Q: A tyrosine sits among methionines and leucines on a helical face of our target, a eukaryotic ribosomal protein eL8/eL30/eS12/Gadd45 domain-containing protein.

The target sequence is: MGKKGKQTENINQKLGLAIRSGKHKVGFKATMKCLRNGQSKLVIISNNCPSIRKTQLEYMSILGGSKVLHFDGNNVELGTAVSRMHRVCVLSIQDPGDSDILTAVVN

The starting design, a 65-residue minibinder, is: SDEEIPEMVREVVEFAEARPGVPPEGMLRFIARQMMRAPNIEAALRALPPDQRREARRILRELLQ

This is the structural model for those sequences.
């Protein structure tokens, strides 16, 4: 499995490091605020995000100058990947810290 | 839900008003593409400022052909 399996292993490690060493905000409203303020560098969207919301986030990320990562997992899996005890449908990275996740995401 | 797309329209317009350089036609094309998915396109159009509705209708007609 090329894209899905490789993305999950490598990206999860880079995401975890970004969460531990950088700055992020979880949730739709917080992500939209970061995008409005030009503070978001990467938006990460779960694979079960409703399509209208996903499309809006993609568009607003382009306008806000943020990269987008379509996480290869649902909101439970994304929540776990970002060390949360709850489901996370979307989050924004303001500072990747020590992680090279921004260079790993192509868009 | 009936409010999903009208709310998205209001949020995109608010975003564009807060940031210089958002191209108006590009914004309206994005919005029009989402309106095609609305259960009530007229309600979604009313979420736009009145001065942008004519252009949005023109784009919608183009996309529906």

What kind of evidence do we have on mutations in this binder?

A: Every structure and binding outcome here is computed, not measured. Each mutant is built on the running best and compared with it.

Q: Binder Ile5 rests on target Ile52, Val12 on target Tyr59 and Met60, and Arg37 touches target Ile52 while hydrogen-bonding to Ser51. Does the Ile5Tyr/Val12Tyr/Arg37Ile mutant lose affinity?

A: Yes, predicted affinity falls sharply, and no reliable bound arrangement emerges. Two bulky rings may crowd the interface, and isoleucine cannot make that hydrogen bond, but the effects can't be separated.

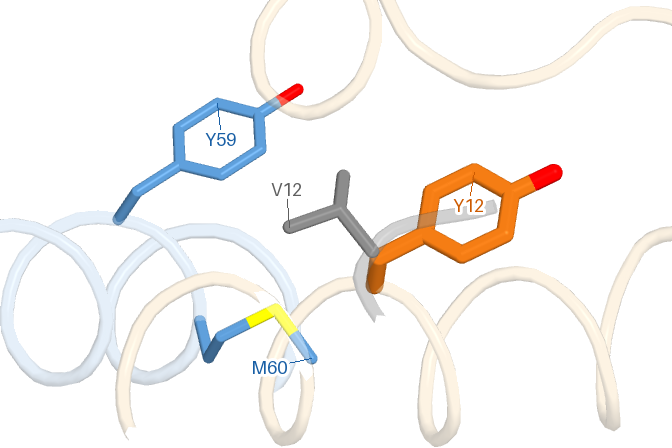
Val12Tyr overlaid on the earlier pose, with the old side chain gray, the new one orange, and target Tyr59 and Met60 blue. Only one of the repeated predictions is pictured each time, with dashes for its possible hydrogen bonds; only those that persist from model to model count as bonds in the text.

Q: Binder Glu11, in helix 1, hydrogen-bonds to target Gln56, while Pro24, in helix 2, has no lasting contact. Is Glu11Asp/Pro24Glu a downgrade?

A: No, a predicted upgrade, and both mutations carry forward. Asp11 lies against target Met32, Glu24 stays free, and binder Ala18 and Arg19 settle against target Arg36. Either mutation could be responsible.

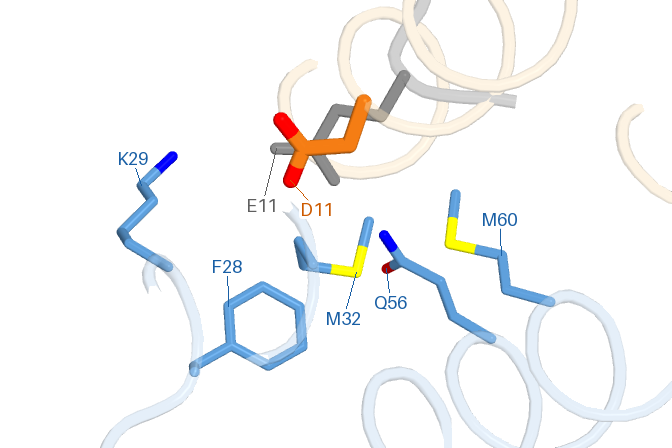
Glu11Asp with target Phe28, Lys29, Met32, Gln56 and Met60.

Q: Binder Arg46, in helix 3, is off the interface. Suppose Arg46Glu were present. Would this be a poorer binder?

A: No, it is predicted to be a better one, and becomes the running best. Glu46 has no stable target contact either. Extra negative charge may suit a target rich in lysine and arginine.

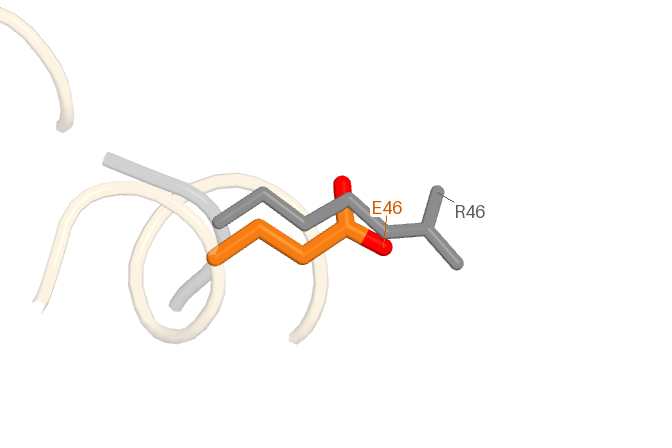
Arg46Glu, with no target residue close enough to draw.

Q: Binder Asp11 touches target Met32, and Arg37, in helix 2, engages target Ser51 and Ile52. Any binding benefit from Asp11Glu/Arg37Lys?

A: None. It's a predicted liability. Glu11 regains its hydrogen bond to target Gln56, and binder Arg19 bonds to the target backbone at Leu35 and Arg36. However, Lys37 loses the Ser51 bond and only grazes target Ile52 and Thr55, while binder Glu14 leaves Arg36. Lysine's shorter reach is a plausible cause, though it isn't tested alone.

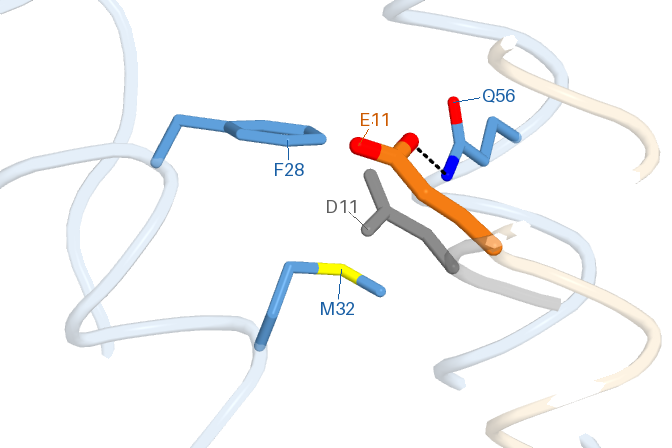
Asp11Glu with target Phe28, Met32 and Gln56.

Q: Binder Met8, in helix 1, lies against target Gln56. What happens to binding with Met8Tyr?

A: Predicted binding gets much weaker, with no dependable placement on the target. A rigid ring probably cannot fit where flexible methionine does.

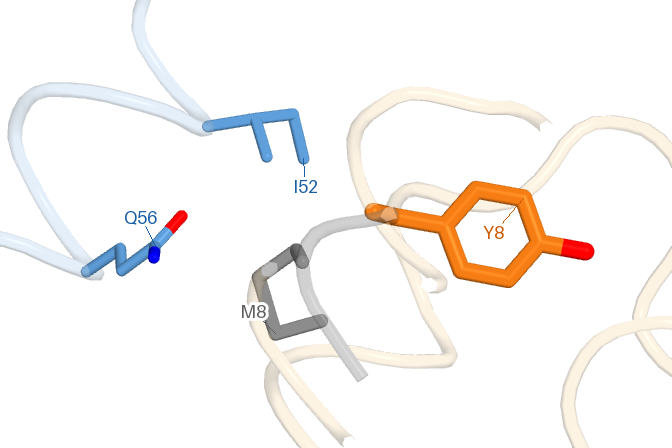
Met8Tyr overlaid on the earlier pose, with target Ile52 and Gln56.

Q: Binder Glu14 leans on target Arg36. Does the Glu14Arg mutant lose affinity?

A: Yes, computed affinity drops. Arg14 still touches Arg36, but that brings two positive charges together, and they likely repel.

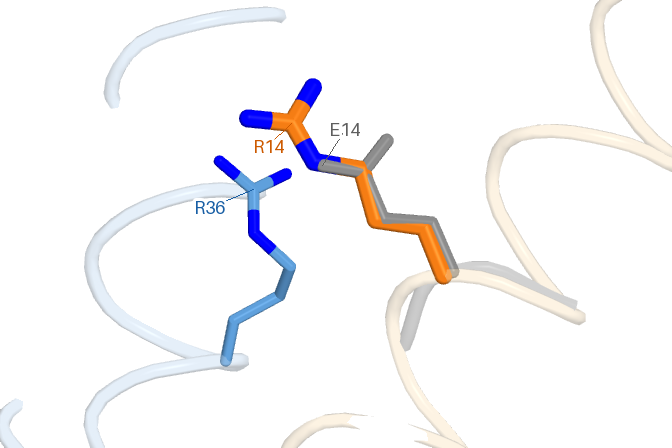
Glu14Arg with target Arg36.

Q: Binder Leu64, in helix 4, has no regular partner on the target. Should Leu64Ala be considered a downgrade?

A: No, essentially a lateral move in the predictions, so the running best stands. Ala64 is also off the interface, and the larger side chain seems dispensable.

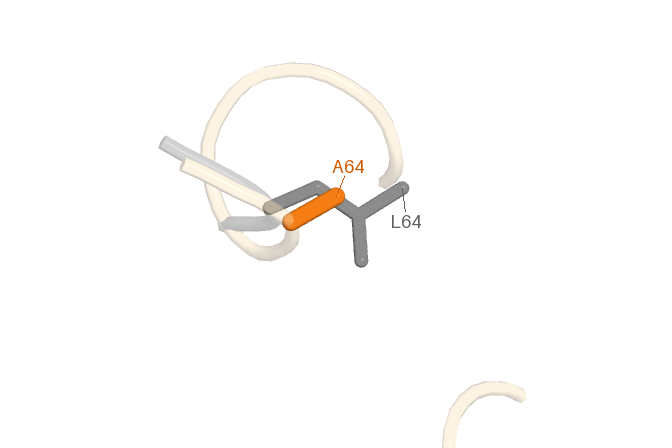
Leu64Ala, with no target residue in drawing range.

Q: Binder Met8 touches target Gln56, Phe15 nestles among target Leu35, Arg36, Met60 and Leu63, and Gln34 brushes target Ile52 and Thr55. Would Met8Leu/Phe15Met/Gln34Gly make a poorer binder?

A: Yes, a far poorer one is predicted, with no trustworthy complex. Losing the ring, branching position 8 and putting glycine into helix 2 could each contribute.

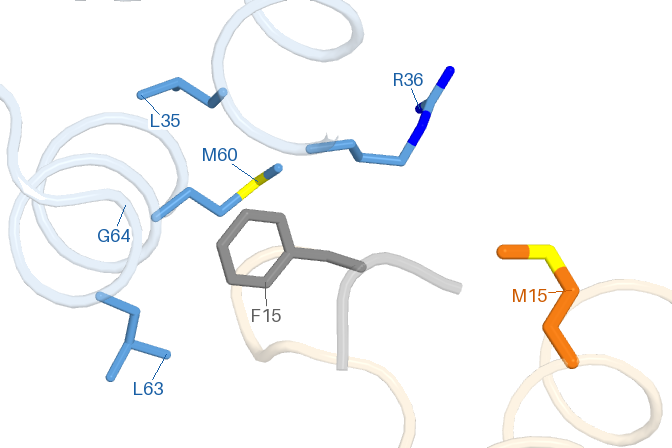
Phe15Met overlaid on the earlier pose, with target Leu35, Arg36, Met60 and Leu63.

Q: Binder Ile31, in helix 2, makes no persistent target contact. Any benefit from Ile31Leu?

A: Yes, a predicted benefit, and it joins the running best. Leu31 makes no such contact either, so the interface doesn't explain the gain. Leucine's greater preference for helices may steady the binder.

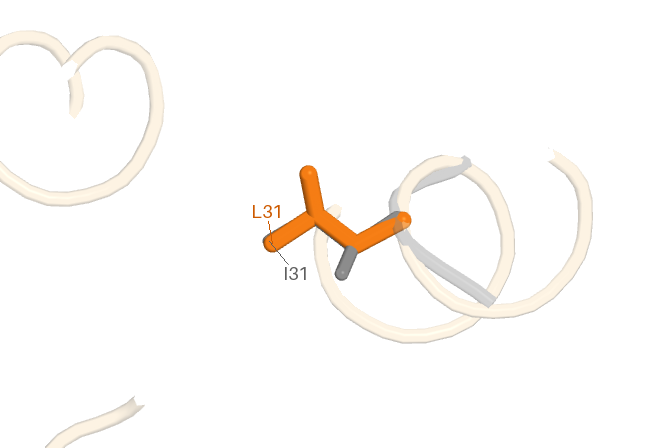
Ile31Leu, with no target residue near enough to show.

Q: Binder Glu7, in helix 1, has no firm contact with the target at this stage. What happens if we go with Glu7Asp?

A: Modelled binding gets weaker. Asp7 also lacks a partner, so contacts offer no explanation, though aspartate generally suits helices less well.

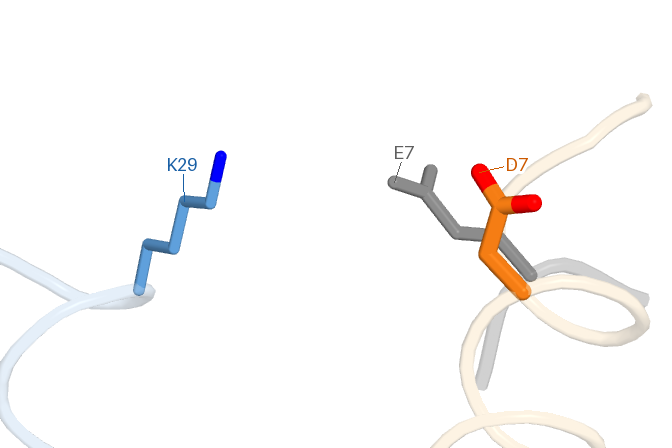
Glu7Asp with target Lys29.

Q: Binder Asp11 still sits against target Met32. Does the Asp11Met mutant lose affinity?

A: Yes, a large loss is predicted. Met11 touches both Phe28 and Met32 of the target, but binder Arg19 stops resting on target Arg36. Position 11 may need a polar side chain more than added hydrophobic contact.

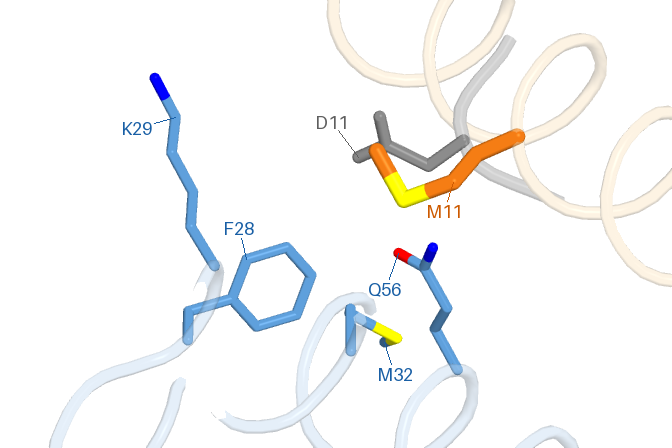
Asp11Met with target Phe28, Lys29, Met32 and Gln56.

Q: Binder Glu4, early in helix 1, touches target Ile52, and Asp11 touches target Met32. Is Glu4Leu/Asp11Asn a downgrade from the running best?

A: No, it computes as a lateral move and isn't kept. Leu4 stays on Ile52, Asn11 touches target Met32 and Gln56, and binder Glu7 gains a salt bridge to target Arg53. A neutral polar residue seems tolerable at 11, unless the two mutations offset each other.

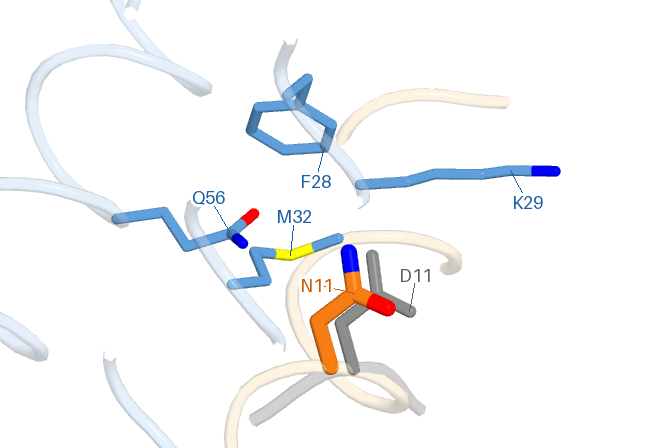
Asp11Asn with target Phe28, Lys29, Met32 and Gln56.

Q: Starting from those same Glu4 and Asp11 contacts, with Leu64 off the interface, suppose Glu4Met/Asp11Glu/Leu64Ala were present. Would the binder be poorer?

A: No, it is expected to be better, and all three carry forward. Met4 spreads across target Pro50, Ile52 and Arg53. Glu11 touches target Met32 and hydrogen-bonds to Gln56, and both it and binder Glu7 form salt bridges with Arg53, although binder Glu14 loses its bridge to target Arg36. Packing and charge pairing around Arg53 probably supply the gain, since Leu64Ala alone changes little.

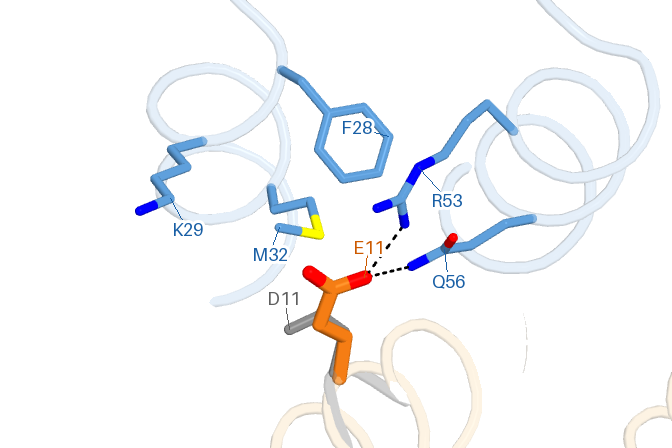
Asp11Glu with target Phe28, Lys29, Met32, Arg53 and Gln56.

Q: Binder Arg19, in a loop, lies on target Arg36 and hydrogen-bonds to the backbone there and at Leu35. Binder Gln34 skims target Ile52 and Thr55. Any benefit from Arg19Phe/Gln34Pro?

A: None. It's a severe predicted liability, leaving the binding mode uncertain. Phenylalanine cannot make those bonds, and proline probably disrupts helix 2. Either might be enough.

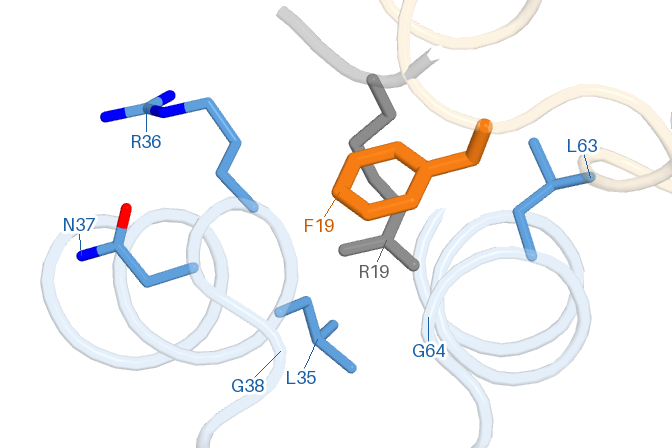
Arg19Phe overlaid on the earlier pose, with target Leu35, Arg36, Asn37, Gly38, Leu63 and Gly64.

Q: Binder Phe15, in helix 1, sits among target Leu35, Arg36, Met60 and Leu63. What happens with Phe15Met alone?

A: Computed binding gets much weaker. Met15 touches the same residues and binder Arg19 reaches target Gly64, but Met4 leaves target Pro50, and Glu7 and Glu11 lose their bridges to target Arg53. The ring may fill this patch in a way that seats the whole helix.

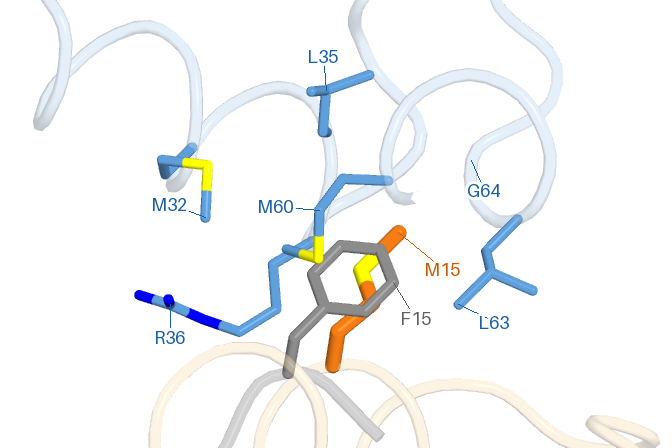
Phe15Met with target Met32, Leu35, Arg36, Met60, Leu63 and Gly64.

Q: Binder Met4 covers target Pro50, Ile52 and Arg53. Does the Met4Trp mutant lose affinity?

A: Yes, predicted affinity falls steeply. Trp4 keeps only Pro50, suggesting that its broad ring cannot follow a surface that accepts slimmer side chains.

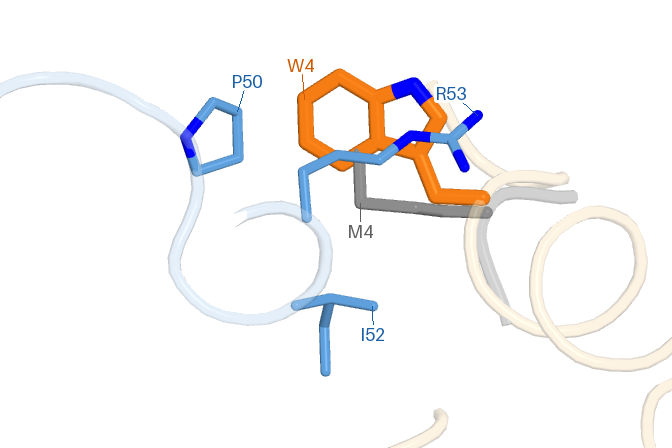
Met4Trp with target Pro50, Ile52 and Arg53.

Q: Binder Val22, in the loop, touches target Leu63. What happens if we go with Val22Met?

A: Expected binding gets far weaker. Met22 reaches target Tyr59 as well as Leu63, and binder Val12 gains target Met60, but Glu11 slips off target Met32 and Arg19 stops lying against target Arg36. The longer side chain may push the binder out of its seat.

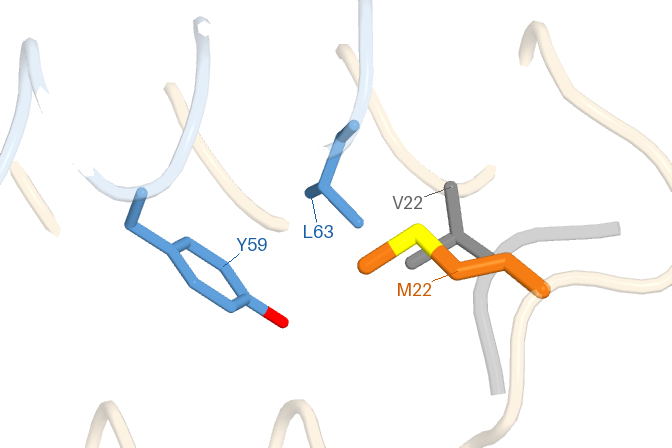
Val22Met with target Tyr59 and Leu63.

Q: Which design is best overall?

A: The one carrying Glu4Met/Pro24Glu/Ile31Leu/Arg46Glu/Leu64Ala, with position 11 back at glutamate. It is predicted to bind far better than the start, and its interface is modelled with confidence.

Its sequence is: SDEMIPEMVREVVEFAEARPGVPEEGMLRFLARQMMRAPNIEAALEALPPDQRREARRILRELAQ

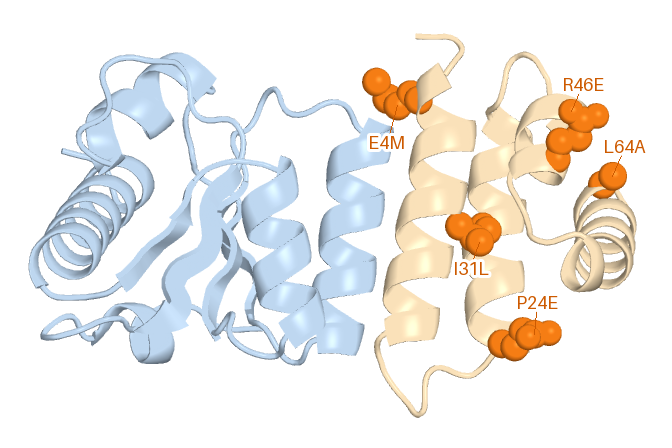
The whole final complex, with the target pale blue, the binder pale orange, and side chains that differ from the start as orange spheres.

Q: What does this target want from a binder?

A: The predictions favor a helix with aromatic Phe15 against target Leu35, Met60 and Leu63, and flexible Met4 and Met8 joining Ile5 around target Ile52. They favor compact Val12 and Val22 against target Tyr59 and Leu63 respectively. Binder Phe30, never varied, covers target Thr55 and Tyr59.

Around that packing, they favor Glu7 and Glu11 facing target Arg53, and Arg19 and Arg37 hydrogen-bonding to the target backbone and Ser51 respectively, though neither arginine is changed alone. Away from the interface, binder Leu31 and Glu46 help.

They disfavor large rings at binder positions 4 and 8, methionine at 11, 15 or 22, aspartate at 7, positive charge at 14 beside target Arg36, and possibly helix breakers at 34.